# Design review: a nanobody against an archaeal DUF2769 protein

A loop proline, with an asparagine and an isoleucine close by, is the landmark of this site on the DUF2769 domain-containing protein from an uncultured archaeon. Its rigid ring offers a small nonpolar surface to pack against.

Target sequence: MPKEAQKTFEQNMEAMSKMTPAQMQDKIKDLNKICICVNCPTYIGTGESKLTFCAIGKSTIIKNYKGCLCPNCPVQKTLSLRWDSYCLKGSGKEQSGMK

Starting nanobody (VHH, 117 residues): EVQLVESGGGLVQPGGSLRLSCAASGGTSSYYFNGWFRQAPGKEREFVAAIVWSLGVTAYADSVKGRFTISADNSKNTAYLQMNSLKPEDTAVYYCAKSSNRESYDWGQGTLVTVSS

A model of the two together, with the target as the first chain:
């Protein structure tokens, strides 16, 4: 029997807004394990060490778009995200207009 | 050392189809990205399609979605790009790329695709 239906983006953001810094750090570590930015054409060769920009916000290092894998990324599915180019444009929360 | 060889390019009429292949010899990682890029004369190289086969993830540039399909055959160390409904705008040298790290791609020498009536 499947679990309750997948949380919406808004539900995921609500849950994350209630996390302590330590809980958030652990969540990001888990998401990094399935993030596909490590092989992304926009990411490779930039020297960026962070991942999961969809949750943490845009990179201060990555500047040039060369393609985006995010729409099919496992993190995209996990958080019910619906944008792309997060490393260049900002997190899902930022692109959604949510404060 | 990894060597990448593209094949399957050629001249085709608009609306036609081609299947590109990228055969690789030698691998150093259990985690492989396979991608296709293209460069038209006078333009920058652009992303076309990618597959992260260890995760079953595919991605496509908007300009090719619905027309191109990337796949891989692990038993042959080969990635494929099926190109249908070709347009003159698809004319370019197509490059295969592979990565097992976050720093660089290994590149093939390219195969020319010309779409012309």
């Amino acid at each position: 029997m499947p679990k309750e239906a997948q949380k919406t983006f808004e539900q995921n953001m609500e849950a994350m807004s209630k996390m302590t810094p330590a809980q958030m750090q652990d969540k990001i570590k888990d998401l990094n394990k399935i993030c596909i930015c490590v092989n992304c054409p926009t990411y490779i060769g930039t020297g960026e060490s962070k991942l999961t920009f969809c949750a943490i916000g845009k990179s201060t290092i990555i500047k040039n778009y060369k393609g985006c894998l995010c729409p099919n990324c496992p993190v995209q599915k996990t958080l019910s995200l619906r944008w792309d180019s997060y490393c260049l444009k900002g997190s899902g929360k930022e692109q959604s207009g949510m404060k | 050392e990894v060597q990448l060889v593209e094949s399957g390019g050629g001249l085709v009429q608009p609306g036609g189809s081609l299947r590109l292949s990228c055969a690789a010899s030698g691998g150093t990682s259990s985690y492989y990205f396979n991608g296709w890029f293209r460069q038209a004369p006078g333009k920058e190289r652009e992303f076309v399609a990618a597959i992260v086969w260890s995760l079953g993830v595919t991605a496509y540039a908007d300009s090719v979605k619905g027309r191109f399909t990337i796949s891989a055959d692990n038993s042959k160390n080969t990635a494929y790009l099926q190109m249908n409904s070709l347009k003159p705008e698809d004319t370019a040298v197509y490059y295969c790329a592979k990565s097992s790290n976050r720093e660089s791609y290994d590149w093939g020498q390219g195969t020319l695709v010309t779409v012309s009536s």

All structures and binding outcomes here are computed, not measured. Residues are numbered sequentially along each chain, without an antibody numbering scheme.

In the starting model, the binder's framework residues Phe37 and Phe47 and its CDR3 residue Tyr105 meet that proline, target Pro41. CDR1 touches target Asn39, CDR2 lies against target Leu69, Asn72 and Pro74, and CDR3 forms backbone hydrogen bonds with target Gly45.

## R102Y

Applied to the starting design, R102Y is predicted to disfavor binding. Binder Arg102, in CDR3, packs against target Val38 and Tyr43, hydrogen-bonds to Tyr43 and the Ser49 backbone, and pairs its own backbone with Gly45. The tyrosine design has no reliable pose, so it is only a guess that a rigid ring cannot follow the arginine's path.

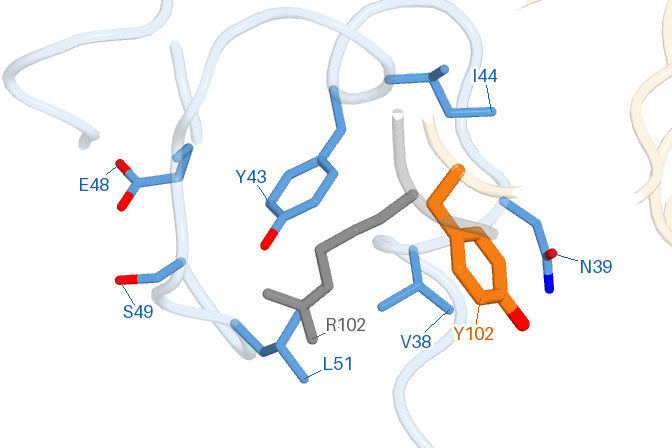
R102Y, with the old side chain in gray, the new one in orange and target residues, including Val38, Tyr43 and Ser49, in blue. Only one of the repeated predictions is pictured each time, with dashes for its possible hydrogen bonds; the text counts only contacts that most of the models share.

## V57Q

The V57Q change hurts predicted binding. Binder Val57, in CDR2, rests against target Asn72 and Pro74. A longer, polar glutamine may suit that surface less well, but its placement is too uncertain to tell.

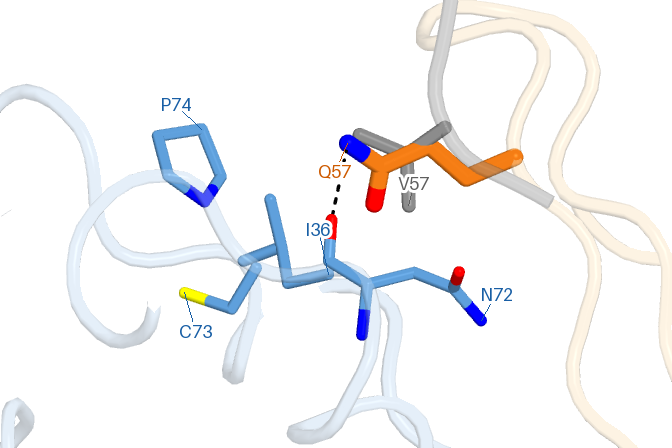
V57Q beside target Ile36, Asn72, Cys73 and Pro74.

## R102L

R102L is a probable impairment on this target. Leucine cannot make the side-chain hydrogen bonds that binder Arg102 offers around target Tyr43 and Ser49. Without a trustworthy pose, however, that loss cannot be identified as the cause, and the starting design remains the best so far.

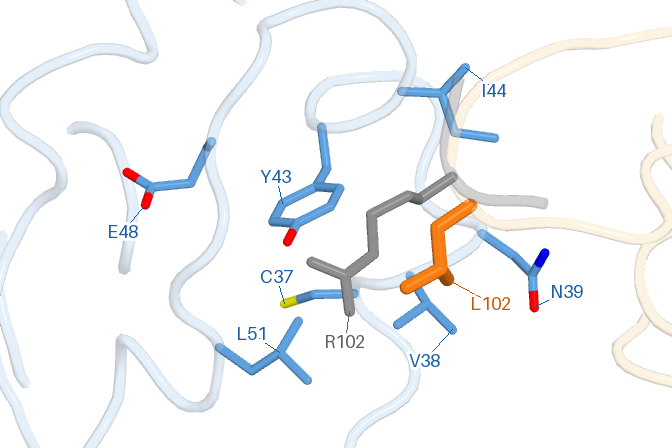
R102L laid onto the earlier design's pose, near target Val38, Tyr43 and Ile44.

## Y105L

Y105L is modelled as affinity-enhancing. Binder Tyr105 hydrogen-bonds to the backbone of target Asn39 and lies against Pro41 and Ile44, whereas leucine keeps only the Ile44 contact.

The neighbors rearrange. Binder Phe33 moves from target Asn39 to Pro41, binder Phe37 moves from target Pro41 to Lys66, binder Tyr32 reaches target Asn39, and binder Phe47 leaves target Leu69. The smaller side chain may let these aromatic residues settle more favorably. Y105L is carried forward.

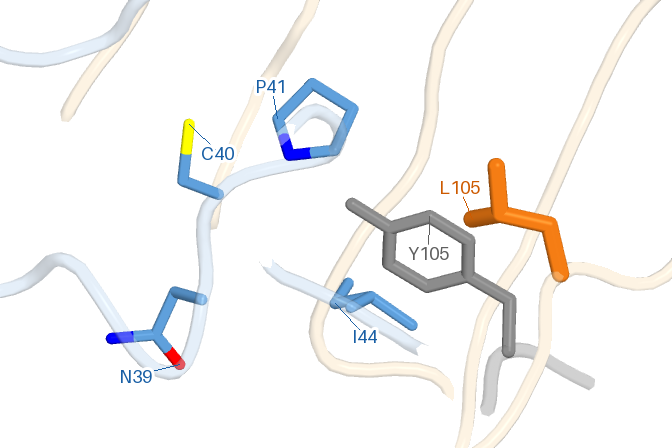
Y105L with target Asn39, Cys40, Pro41 and Ile44.

## V52I

For V52I, the predicted outcome is a loss of affinity. Binder Val52, in CDR2, touches target Asn39. Isoleucine keeps that contact and adds target Leu69, but binder Leu55 comes away from target Ile36. The extra bulk may gain one contact at the expense of the loop's overall fit.

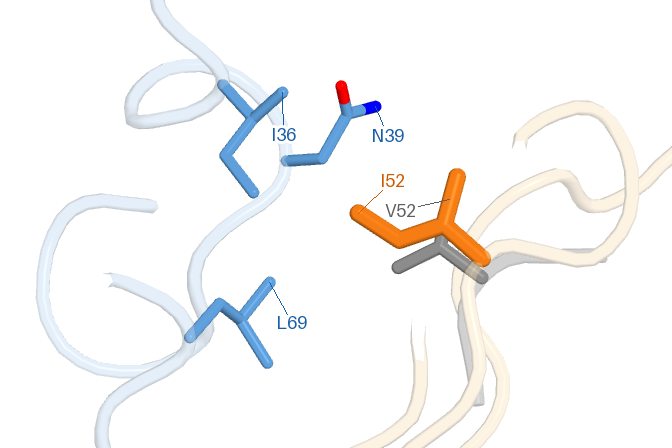
V52I among target Ile36, Asn39 and Leu69.

## E103S

Applied to the best design so far, E103S is computed to be binding-neutral. Binder Glu103, in CDR3, only grazes target Ile44 and Gly45, and serine does the same. The charge seems to contribute little, and the change is not kept.

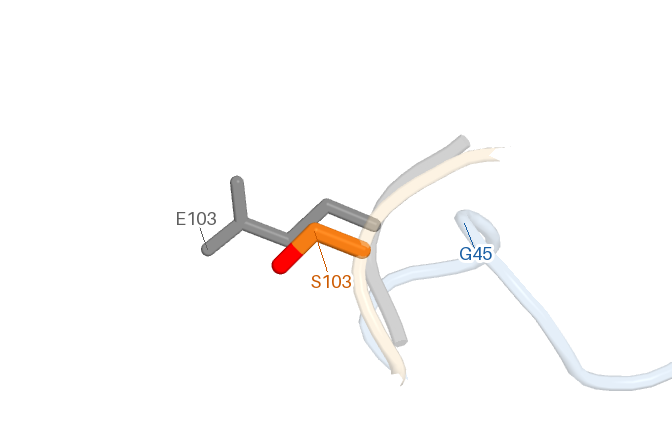
E103S next to target Gly45.

## S104N

The S104N change is neutral for predicted binding. At this CDR3 position, serine and asparagine alike make only marginal contact with target Ile44 and Gly45, which probably leaves little to gain or lose. The binder keeps Ser104.

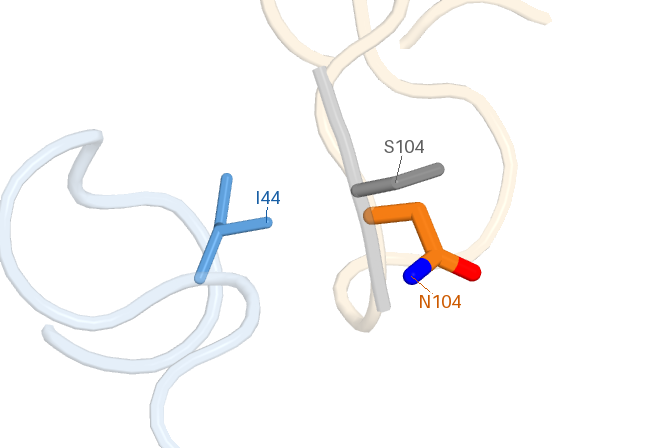
S104N next to target Ile44.

## V52N

On this target, V52N is a probable impairment. The binder's new asparagine hydrogen-bonds to target Asn39, where valine simply packs. Binder Phe33 slips back from target Pro41 to Asn39, binder Phe37 returns from target Lys66 to Pro41, and binder Thr58 loses its backbone hydrogen bond to target Asn72. The new polar bond apparently does not repay that rearrangement.

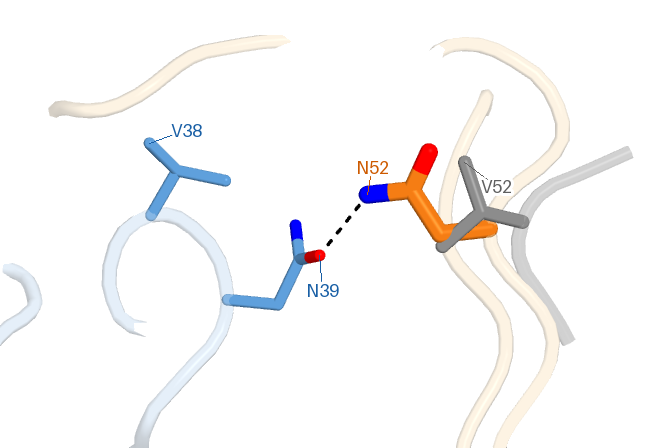
V52N with target Val38 and Asn39, the old binder laid onto the new pose.

## A59M

A59M is modelled as affinity-reducing. Binder Ala59, in CDR2, already touches target Leu69, and methionine finds no additional partner, while binder Val57 loses contact with target Ile36. The longer side chain may nudge CDR2 out of place.

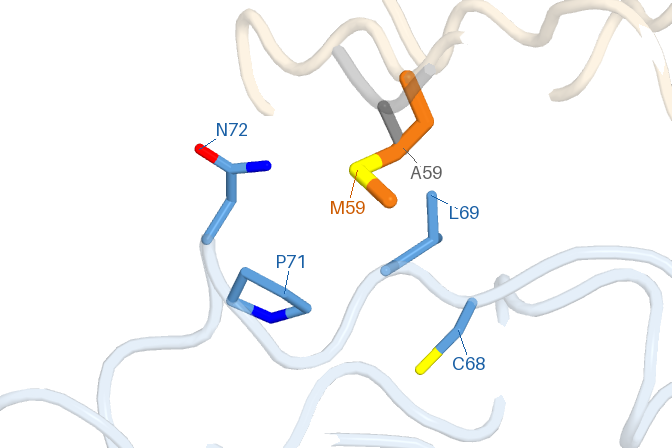
A59M beside target Cys68, Leu69, Pro71 and Asn72.

## S99G

For S99G, the prediction is a large loss of affinity. Binder Ser99, in CDR3, only brushes target Ile44, and the glycine design cannot be placed with confidence. So faint a contact does not explain the result, though glycine could make the loop too flexible.

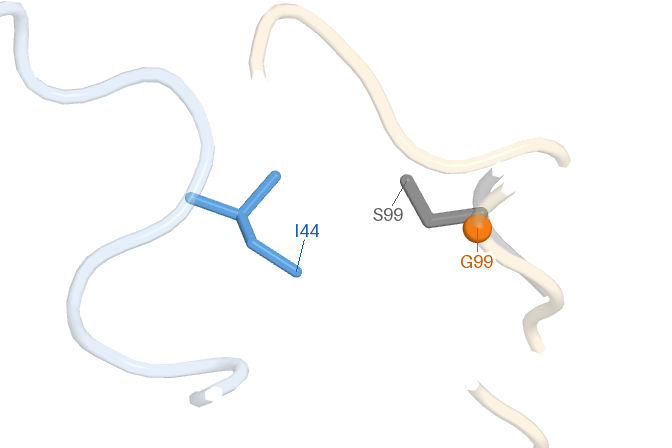
S99G laid onto the earlier design's pose, beside target Ile44.

## A50L

Applied to the best design so far, A50L is predicted to favor binding. Binder Ala50, in CDR2, scarcely reaches target Leu69, whereas leucine packs against Pro41, Gly67 and Leu69. It appears to fill a vacant space between two stretches of the target with nonpolar surface.

Binder Tyr32 also gains a backbone hydrogen bond to target Asn39, binder Phe33 reaches target Ile44, and binder Phe47 reaches target Tyr65, although binder Val57 leaves target Ile36. A50L is carried forward with Y105L.

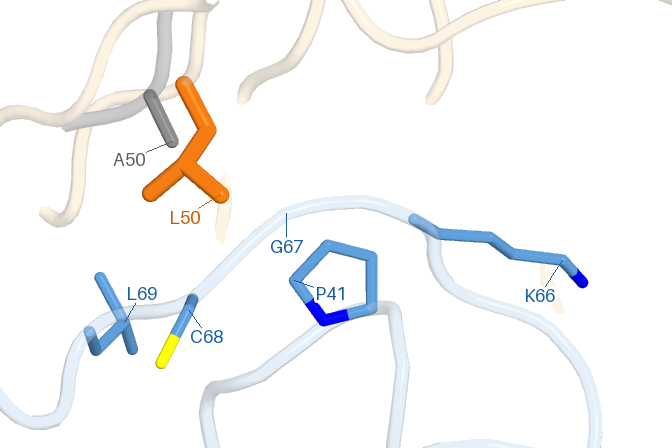
A50L with target Pro41, Lys66, Gly67 and Leu69.

## S99F

The S99F change badly hurts predicted binding. In the best design so far, binder Ser99 now packs against target Ile44. Phenylalanine yields no dependable pose, and taken with the glycine result, this suggests that the position needs a particular small shape.

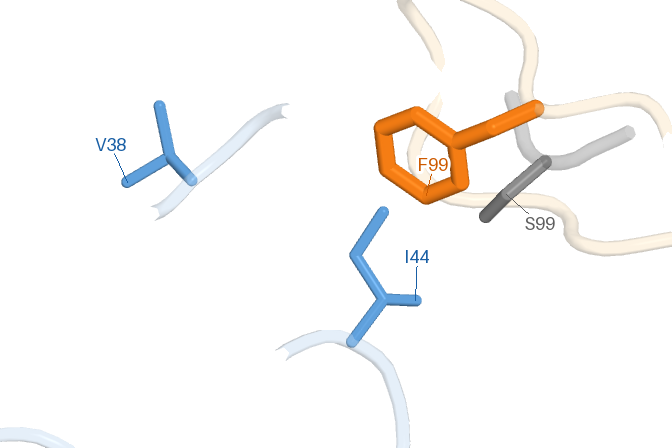
S99F laid onto the earlier design's pose, near target Val38 and Ile44.

## R102D

R102D is probably a severe impairment on this target. Binder Arg102 now touches target Val38, hydrogen-bonds to Tyr43 and pairs backbones with Gly45. Aspartate is shorter and oppositely charged, and may pack poorly against Val38, but the model is too uncertain to show this.

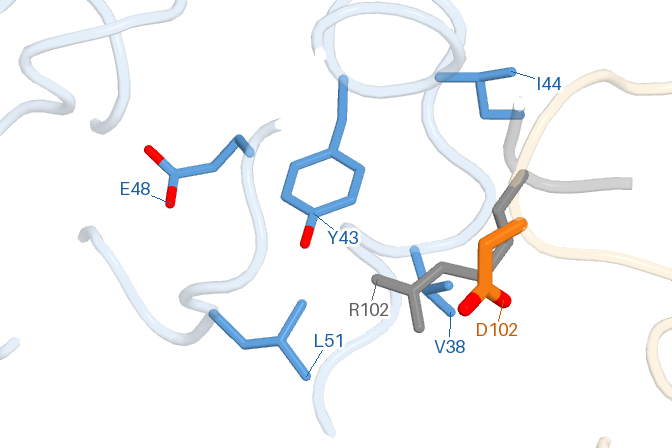
R102D near target Val38, Tyr43, Ile44 and Glu48.

## L105S

L105S is modelled as strongly affinity-reducing. Binder Leu105 by now contacts target Pro41, Ile44 and Lys66, while serine only skims Ile44. Although leucine improves on the larger tyrosine, the position still seems to need enough nonpolar bulk to cover this patch.

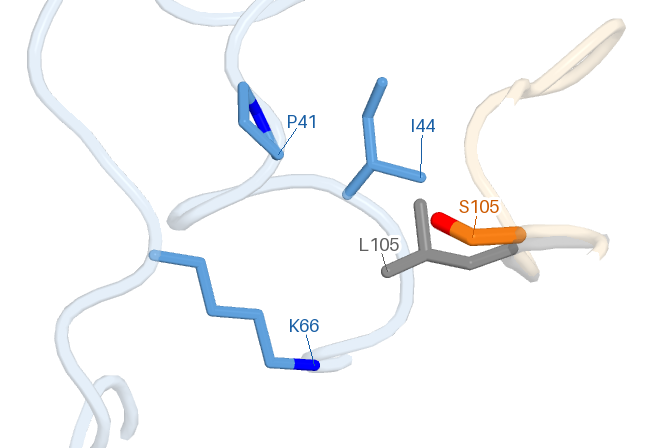
L105S with target Pro41, Ile44 and Lys66.

## F33Y

For F33Y, the predicted outcome is a large loss of affinity. Binder Phe33, in CDR1, lies against target Pro41 and Ile44, and the tyrosine design has no convincing pose. The added hydroxyl may lack either room or a hydrogen-bond partner on this nonpolar surface.

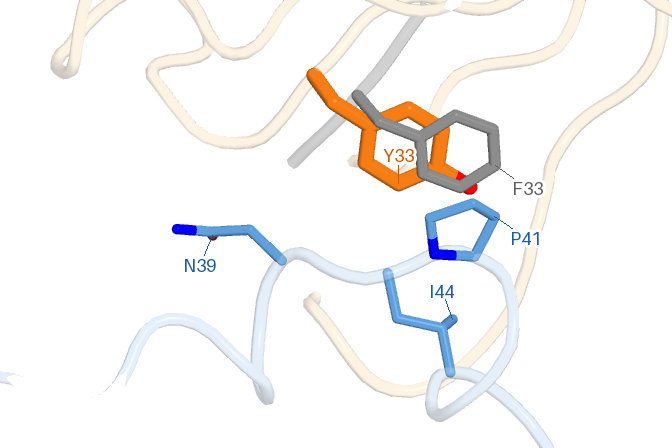
F33Y beside target Asn39, Pro41 and Ile44.

## R102H

Applied to the best design so far, R102H is expected to disfavor binding strongly. Histidine touches target Val38 and Asn39 but gives up the arginine's bonds to Tyr43 and Gly45. Binder Glu103 takes over the Gly45 pairing, and binder Leu55 meets target Asn39.

Meanwhile, target Asn39 loses its backbone bond from binder Tyr32 and its packing with binder Val52, and binder Phe33 leaves target Ile44. The cost may come from this disturbance across all three CDRs.

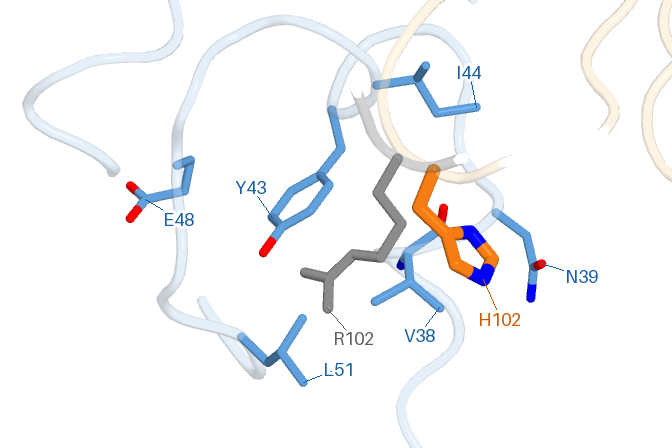
R102H near target Val38, Asn39, Tyr43 and Ile44.

## R102I

The R102I change is neutral for predicted binding. Isoleucine packs against target Val38 and Tyr43 and preserves the backbone pairing with Gly45, so neither the positive charge nor the Tyr43 hydrogen bond appears essential. The contacts do not explain why the similar leucine fares worse, although that change is made in the starting design, a different setting. The binder keeps Arg102.

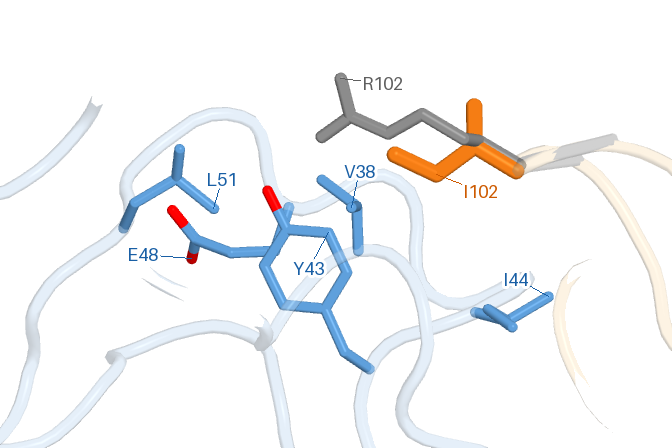
R102I near target Val38, Tyr43 and Ile44.

## Y32L

Y32L is a probable improvement on this target. Leucine at this CDR1 position retains the backbone hydrogen bond to target Asn39 and the contact with Ile44, but drops the tyrosine's packing against Asn39. Binder Arg102 also loses its hydrogen bond to target Tyr43. No new contact explains the gain, though a compact aliphatic side chain may sit more easily against Ile44. Y32L is carried forward.

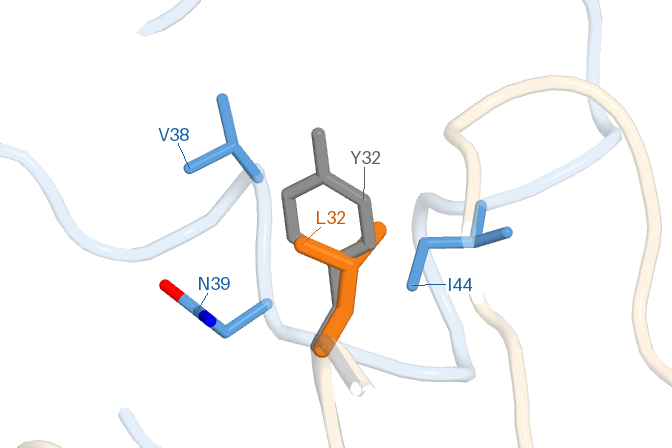
Y32L with target Val38, Asn39 and Ile44.

## S99T

S99T is modelled as strongly affinity-reducing. Threonine adds just a methyl group, yet hardly reaches target Ile44, against which serine packs. Binder Leu32 loses both its backbone bond to target Asn39 and its Ile44 contact, and binder Arg102 trades its pairing with target Gly45 for a hydrogen bond to Asn39. With glycine and phenylalanine also faring poorly, serine may help hold CDR3 and CDR1 in position.

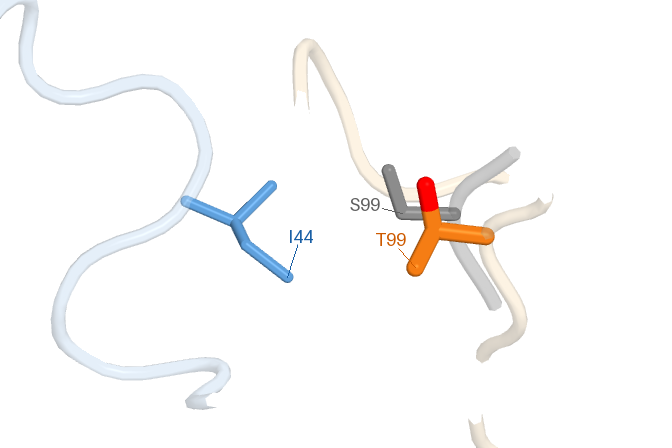
S99T beside target Ile44.

## Y32L, A50L and Y105L together

The best design overall carries Y32L, A50L and Y105L. It is predicted to bind far better than the starting nanobody, and its interface is modelled with confidence.

Final sequence: EVQLVESGGGLVQPGGSLRLSCAASGGTSSYLFNGWFRQAPGKEREFVALIVWSLGVTAYADSVKGRFTISADNSKNTAYLQMNSLKPEDTAVYYCAKSSNRESLDWGQGTLVTVSS

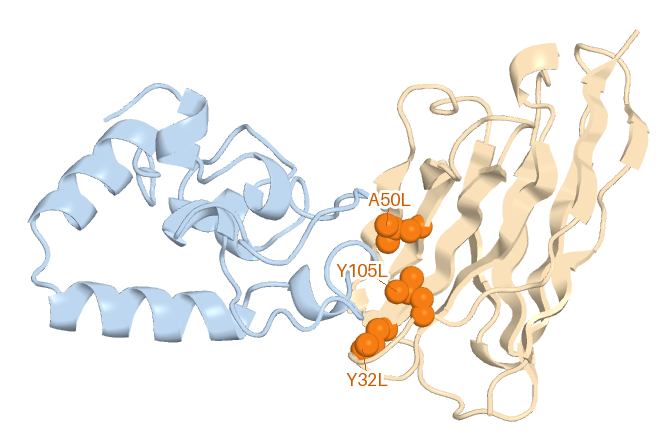
The whole final complex, with the target in pale blue, the binder in pale orange and the Y32L, A50L and Y105L side chains as orange spheres.

## What this target wants from a binder

The predictions favor close nonpolar cover of target Pro41, Ile44 and Leu69. Binder Phe33 and Leu105 each span Pro41 and Ile44, binder Leu50 bridges Pro41 and Leu69, and binder Leu32 adds to the cover of Ile44. Leucine is preferred to tyrosine at binder positions 32 and 105, and to alanine at 50. The binder's framework Phe37 and Phe47 extend the interface along target Tyr65 to Gly67, though no alternatives to them are tested.

The favored models also keep backbone hydrogen bonds from binder position 32 to target Asn39 and from binder position 102 to target Gly45. Arginine or isoleucine at 102 supports the latter while packing against target Val38. Elsewhere on the binder, the predictions favor serine at 99, valine at 52 and 57, and alanine at 59, while 103 and 104 tolerate the polar replacements tried.

They argue against resizing binder Ser99, adding a hydroxyl to Phe33, making 52, 57 or 105 small and polar or amide-bearing as in the designs above, enlarging 52 or 59, and placing tyrosine, leucine, histidine or aspartate at 102. An extra contact or hydrogen bond is no guarantee of a predicted gain here, so each is best judged by what happens to the rest of the interface.